An exposed phenylalanine on a β-strand of Cas2, the CRISPR-associated endoribonuclease from Eubacteriales, lay in the middle of this site, with aliphatic side chains nearby and acidic and amide groups around the rim. The binder was a nanobody of 115 residues. Every structure and every effect on binding described here came from computation, and none was measured.

Target sequence: MRVIVFFDLPVLTESNRREYRTFRKFLIKSGFMMVQESVYCKLAQNSSVADIVVDNIKKNKPPEGLVQVLRVTEKQYNKMDFIVGEIIYVQ

Starting nanobody: QVQLQESGGGLVQAGGSLRLSCAASGSTVRNKVITWYRQAPGKQREWVATMFRLNLTFYASSVEGRFTLSRDNAKNTVYLQMNSLKPEDTAVYYCNLVANAREYWGQGTQVTVSS

Predicted complex (target, then binder):
């Protein structure tokens, strides 16, 4: 299964921007990969591992903002369509 | 003030279709995280589908292949197209938008699927 963490953090103050960078660094160091801006994903072999991953995120959450987690199966994740520009674009 | 208004719910026979709408004001739907949840009486709220930036979309296994989430930025509205409806899909459906580091919820729209 995949643990998808996504967030909306304030960036108005220098402290806000530092906490943003700190949280991103924590996710990368913890083995998350960026899917898109502010959306990160990590593979978890089962629900028990996913619980540990989520608990670690809770322990490291930034002081302000919103951090959310979605758990999906490999089947759900592999059905993800990622389209940039219309495929029907003609030269 | 961000507000969400769901509509399009109603009574439908099993196998039928409905399109739910979530109209936003006070925020755009463009490049926002949009989620639909549903809640049947006496049950916990259930995740249905989420659309991320760039229309990256995930569905609960119970609705995969039957429901399609989309957004119309010009109308500032998100849609949940529900096909092949089952009695198990009966619930109040809630739209959720993330903006300004906050969640916003609509009041919900009732969907009832009769056998």
């Amino acid at each position: 299964m995949r643990v998808i963490v996504f967030f909306d953090l304030p960036v108005l103050t220098e402290s806000n921007r530092r906490e943003y960078r700190t949280f991103r660094k924590f996710l990368i160091k913890s083995g998350f990969m960026m899917v898109q801006e502010s959306v990160y994903c990590k593979l978890a072999q089962n629900s028990s591992v996913a619980d540990i991953v989520v608990d670690n995120i809770k322990k490291n959450k930034p002081p302000e903002g919103l951090v959310q987690v979605l758990r999906v199966t490999e089947k759900q994740y592999n059905k993800m369509d990622f389209i940039v520009g219309e495929i029907i674009y003609v030269q | 003030q961000v507000q969400l208004q769901e509509s399009g719910g109603g009574l439908v026979q099993a196998g039928g279709s409905l399109r739910l709408s979530c109209a936003a004001s006070g925020s755009t739907v463009r490049n926002k995280v949009i989620t639909w949840y549903r809640q049947a009486p006496g049950k916990q709220r259930e995740w249905v589908a989420t659309m991320f930036r760039l229309n990256l979309t995930f569905y609960a296994s119970s609705v995969e292949g039957r429901f399609t989430l989309s957004r119309d930025n010009a109308k500032n509205t998100v849609y949940l197209q529900m096909n092949s409806l089952k009695p198990e899909d009966t619930a109040v459906y809630y739209c959720n938008l993330v903006a300004n580091a906050r969640e916003y919820w609509g009041q919900g729209t009732q969907v009832t699927v009769s056998s």

Residues are numbered sequentially along each chain, with no antibody scheme. In the starting model, the nanobody's V33 and F52 both rested on that phenylalanine, target F6. CDR2 also reached target Q36, E37 and M80, while CDR3 lay against target D8 and L66. Each step was made on the best design so far, the reference, and compared with it.

## Step 1: L56F

The L56F variant showed reduced predicted binding. In the reference, this CDR2 leucine lay against target M80; with phenylalanine, the complex could not be placed reliably. The ring kept the hydrophobic character but was larger and flatter, so shape may have been the difficulty.

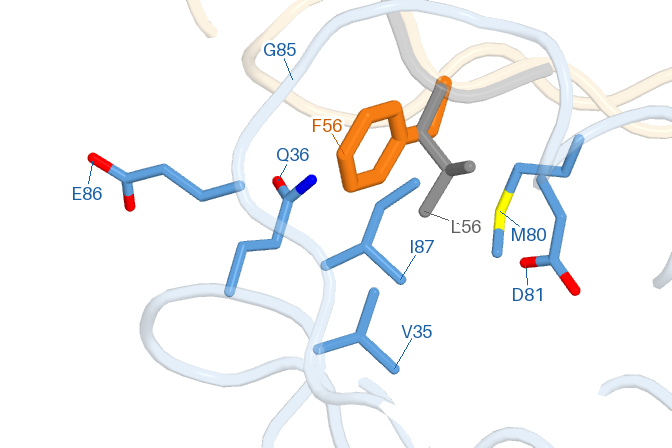
L56F near target V35, Q36 and M80, with the old side chain in gray, the new one in orange and target residues in blue. Only one of the repeated predictions is pictured each time, with dashes for its possible hydrogen bonds; the discussion ignores those that don't recur across predictions.

## Step 2: R53S

The outcome of R53S was a predicted loss of binding. R53, in CDR2, had made a backbone hydrogen bond to target Q36 and a salt bridge with target E37. The serine variant gave no trustworthy pose. Serine could in principle keep the backbone bond, so the likelier cost was arginine's reach and charge at this acidic edge.

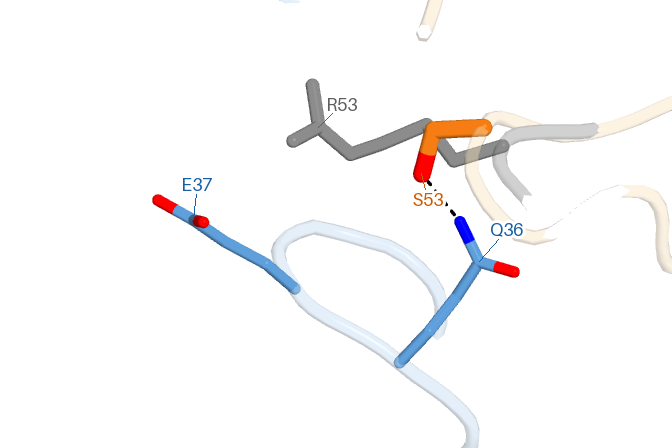
R53S beside target Q36 and E37.

## Step 3: F52I/R53H/N100H

In terms of predicted binding, F52I/R53H/N100H was a step backward. In CDR2, F52 had covered target F6 and V39 and R53 had paired with target E37, while N100 in CDR3 only grazed target D8. The variant did not settle into a convincing complex. Losing the ring or the arginine could each have mattered, but the swaps came together and none could be singled out.

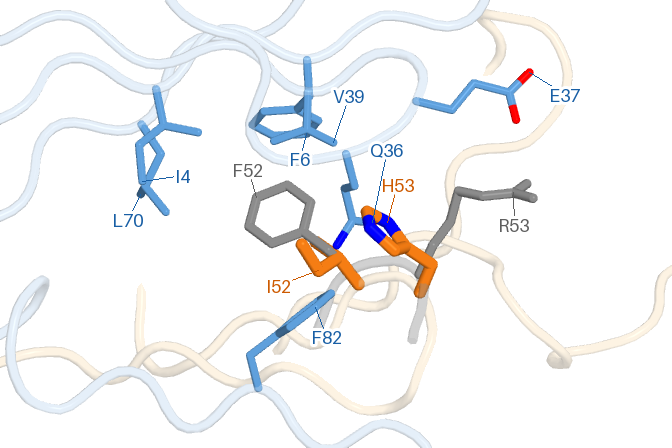
F52I and R53H, with the variant laid onto the earlier design's pose, near target F6, Q36, E37 and V39.

## Step 4: L56I

L56I amounted to a predicted setback. Leucine's contact with target M80 again gave way to an uncertain pose, although isoleucine has the same volume and merely branches closer to the backbone. With phenylalanine also disfavored, the position seemed to prefer leucine's particular shape.

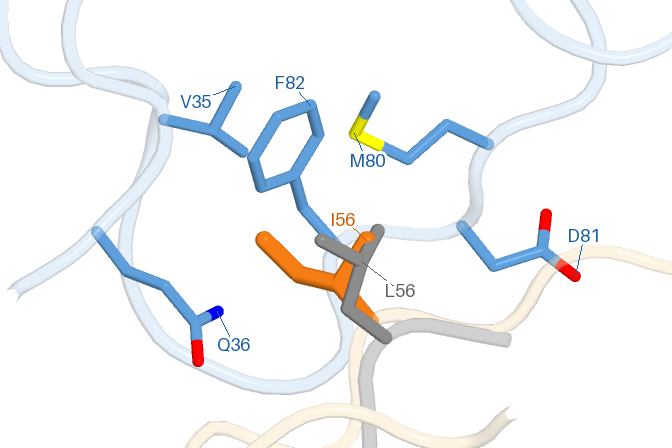
L56I near target V35, M80 and F82.

## Step 5: N55D

The N55D variant showed essentially unchanged predicted binding. Neither asparagine nor aspartate at this CDR2 position made a lasting contact with the target, which probably explained why the added charge mattered so little. The starting design remained the reference.

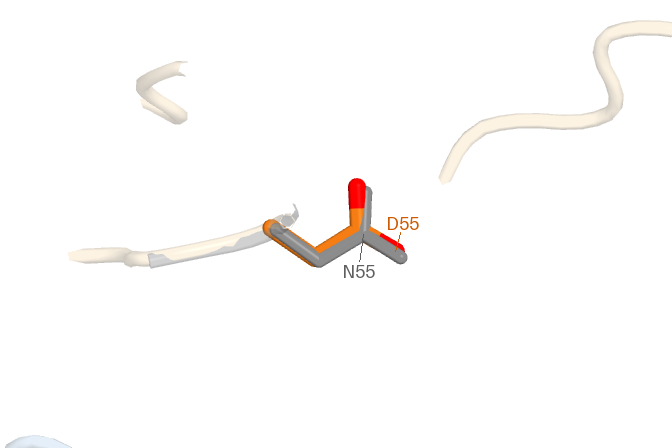
N55D, with no target residue close enough to be drawn.

## Step 6: V33I

The outcome of V33I was no real change in predicted binding. Both side chains at this CDR1 position touched target F6, and the extra carbon found no new partner. The nanobody's R53 picked up a hydrogen bond to the backbone of target E37, without evident benefit. The swap was not kept.

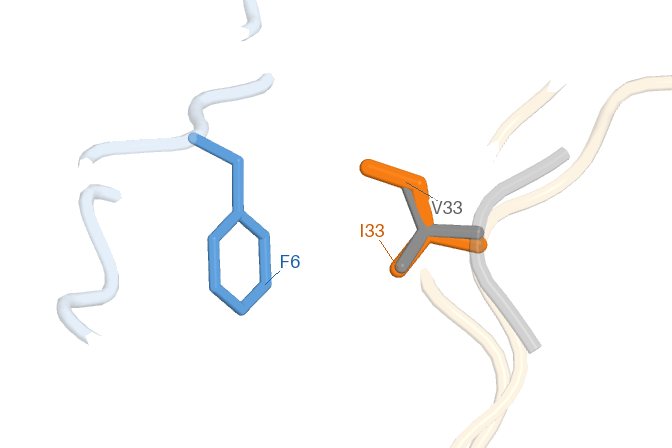
V33I against target F6.

## Step 7: V98I

For predicted binding, V98I was neither a gain nor a loss. V98, in CDR3, sat against target D8 and L66; isoleucine kept both and extended to target F6. The position apparently tolerated a slightly larger aliphatic group without rewarding it, and valine stayed.

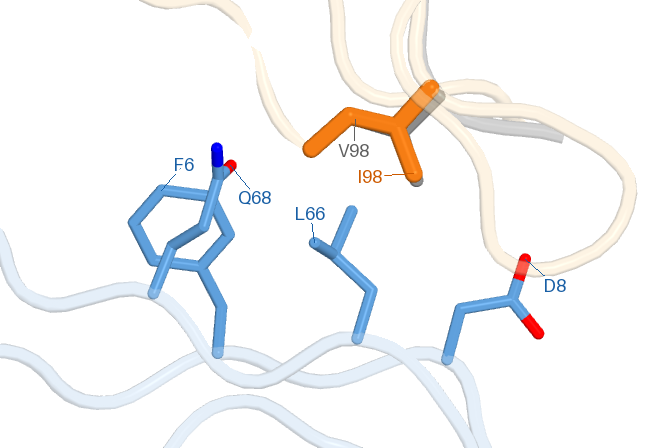
V98I among target F6, D8, L66 and Q68.

## Step 8: V33F

V33F came out as a predicted improvement. Where valine had met only target F6, phenylalanine also reached target F7 and V39. Elsewhere, the nanobody's F52 gained target I4 and its F58 gained target L70, while E103 lost its hydrogen bond to target Q68. The ring probably filled hydrophobic space that valine and isoleucine had left open. This variant became the reference.

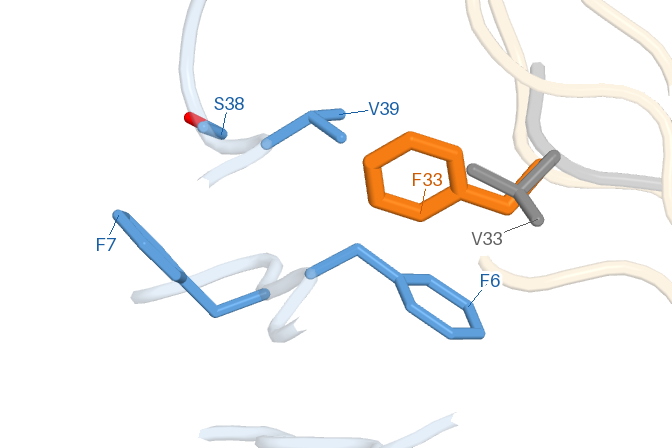
V33F beside target F6, F7, S38 and V39.

## Step 9: V98Q

The V98Q variant showed sharply reduced predicted binding. Valine's contacts with target D8 and L66 were replaced by no dependable pose at all. Since isoleucine had been tolerated, I would infer that this spot needed a compact nonpolar group, and that a flexible amide was costly to bury against target L66.

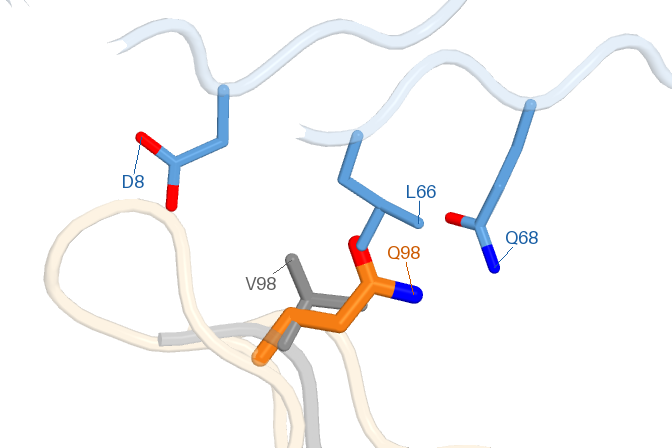
V98Q near target D8, L66 and Q68.

## Step 10: N96Q/A101H/E103Q

The outcome of N96Q/A101H/E103Q, all in CDR3, was a predicted gain in binding. N96 had made no persistent contact, whereas the longer Q96 hydrogen-bonded to target Q68. H101 kept alanine's backbone hydrogen bond to target D8, added another to that aspartate, and lay along target D8, L9 and P10. E103 had only brushed target L66 and Q68, and Q103 only brushed L66.

Outside the loop, the nanobody's T50 met target F6 and R53 leaned on target Q36, while F58 left target L70. The new hydrogen bonds, the wider coverage and the removal of a negative charge could all have helped, so the credit belonged to the set. All three swaps entered the reference.

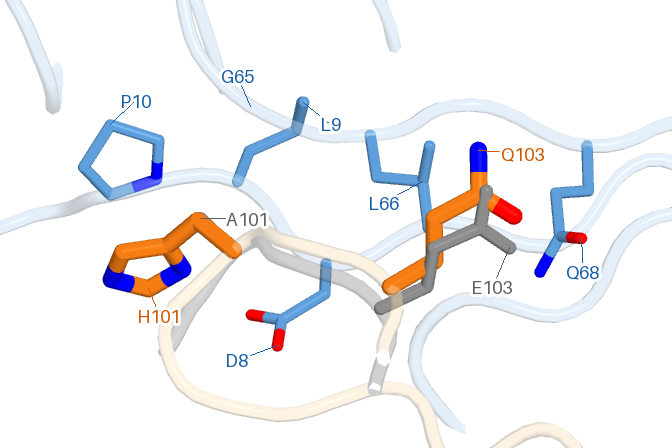
A101H and E103Q near target D8, L9, P10, L66 and Q68.

## Step 11: H101Y

H101Y left predicted binding neither ahead of nor behind the reference. Tyrosine kept the backbone bond to target D8 and the packing along target D8, L9 and P10. Histidine's additional hydrogen bond disappeared, as did the nanobody's T50 contact with target F6. That bond therefore seemed dispensable when another ring covered the same surface. Histidine was retained.

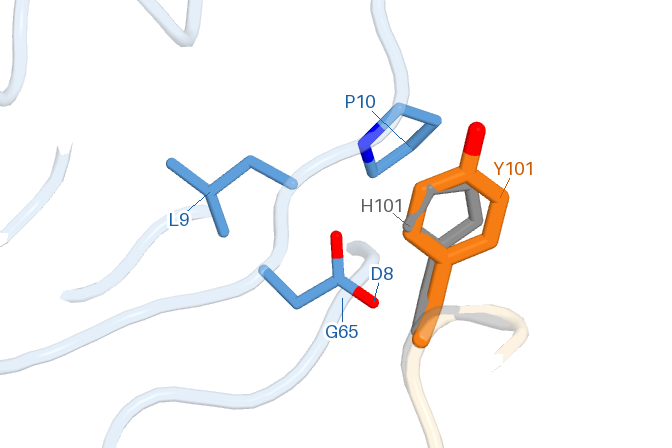
H101Y along target D8, L9 and P10.

## Step 12: F33V

The reversion F33V was a large predicted setback. Valine held on to target F6 but gave up target F7 and V39. The nanobody's T50, F52 and R53 also lost their packing against target F6, I4 and Q36, respectively, and a closer contact between Q103 and target L66 did not compensate. The phenylalanine thus still mattered with the new CDR3, perhaps partly by seating CDR2.

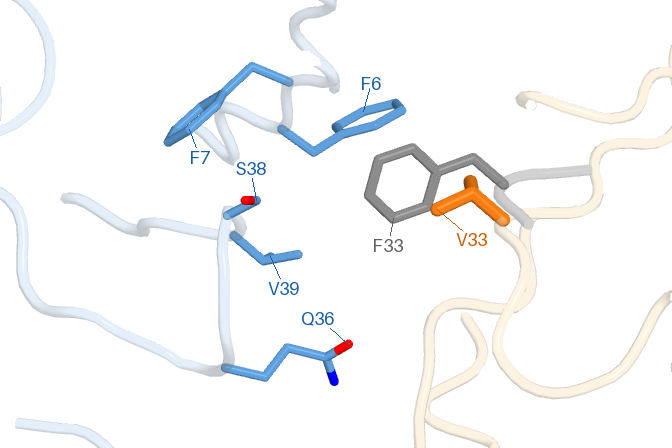
F33V near target F6, F7, Q36 and V39.

## Step 13: R53Y

The R53Y variant showed weaker predicted binding. Tyrosine preserved the backbone hydrogen bond to target Q36 and lay against target Q36 and E37, but lost arginine's hydrogen bond to the E37 backbone. The nanobody's F52 also slipped off target I4. Taken with serine, this suggested that the edge preferred a long, positively charged donor, for which bulk was no substitute.

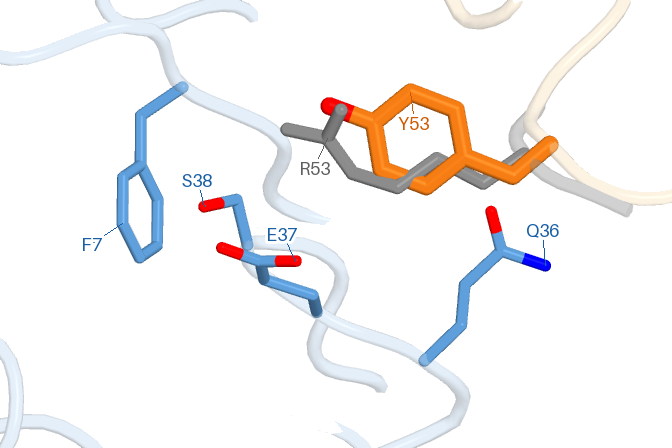
R53Y beside target Q36, E37 and S38.

## Step 14: F58L

The outcome of F58L was a gain in predicted binding. In CDR2, F58 had touched target I4, V72, Q76 and M80; leucine kept only V72 and M80. Around it, the nanobody's framework W47 gained target V72, F52 traded target I4 for M80, and Q103 closed on target L66. The smaller side chain may have let its neighbors settle better on the hydrophobic surface, a benefit its own contacts did not explain. This variant became the reference.

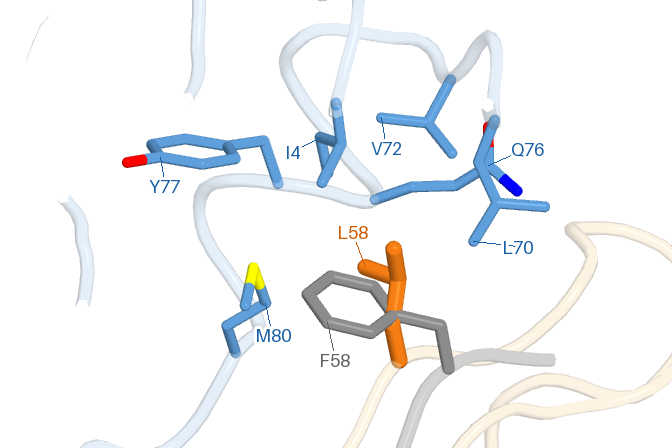
F58L among target I4, V72, Q76 and M80.

## Step 15: F33W

In terms of predicted binding, F33W was a long step backward. Tryptophan kept target F6 and F7, but lost target V39 and met the polar D8 and S38 instead. The nanobody's T50, F52 and R53 lost their packing against target F6, M80 and Q36, respectively. The indole was probably too large for a space that phenylalanine fitted and the aliphatic residues underfilled.

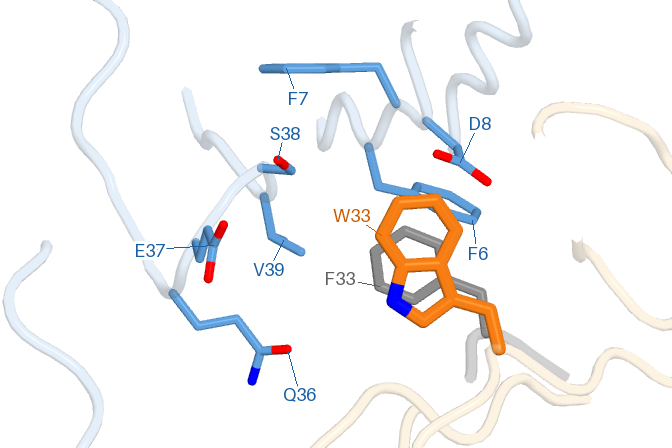
F33W near target F6, F7, D8, S38 and V39.

## Step 16: R30A

R30A was a neutral change in the prediction. Neither arginine nor alanine at this CDR1 position engaged the target consistently, so the charge seemed to contribute little. The swap was not carried forward.

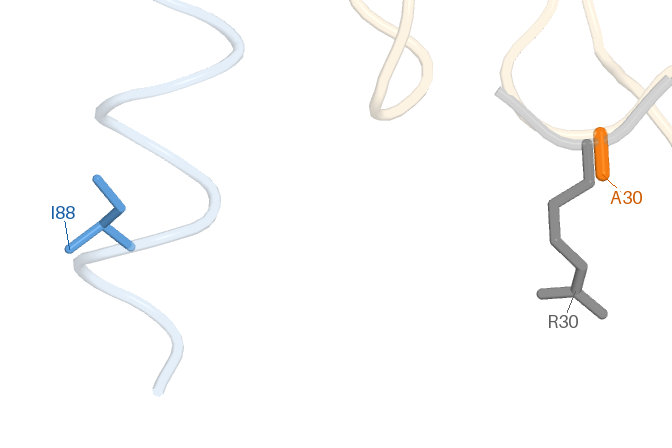
R30A near target I88.

## What the target favored

The best design was the one from step 14, carrying V33F/F58L/N96Q/A101H/E103Q. Its predicted binding was far better than that of the start, although the modelled interface was only moderately confident.

Final nanobody: QVQLQESGGGLVQAGGSLRLSCAASGSTVRNKFITWYRQAPGKQREWVATMFRLNLTLYASSVEGRFTLSRDNAKNTVYLQMNSLKPEDTAVYYCQLVANHRQYWGQGTQVTVSS

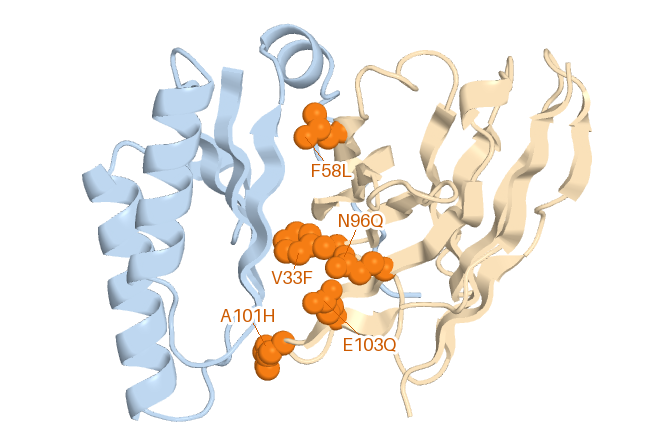
The whole final complex, with the target in pale blue, the binder in pale orange and the side chains that differ from the start as orange spheres.

The predictions favored a closely fitted hydrophobic center. Target F6 was covered by the nanobody's F33, T50 and F52, with phenylalanine clearly the best of the residues tried at 33. Toward target V72, M80 and F82, leucine was preferred at nanobody positions 56 and 58, alongside W47. Against target D8 and L66, position 98 suited valine or isoleucine.

At the rim, the models favored arginine at nanobody position 53, facing target Q36 and E37. They also favored Q96, H101 and Q103 as a set, with Q96 bonded to target Q68 and either histidine or tyrosine at 101 covering target D8 to P10. The nanobody's Y59 and S61 hydrogen-bonded to target Q76 and its E64 paired with target K79, but these positions were never varied.

The predictions argued against underfilling or overfilling nanobody position 33, putting phenylalanine or isoleucine at 56, replacing R53 with a neutral residue, or placing a polar amide at 98. The charge changes tried at 30 and 55, which had no steady partner on the target, made little predicted difference.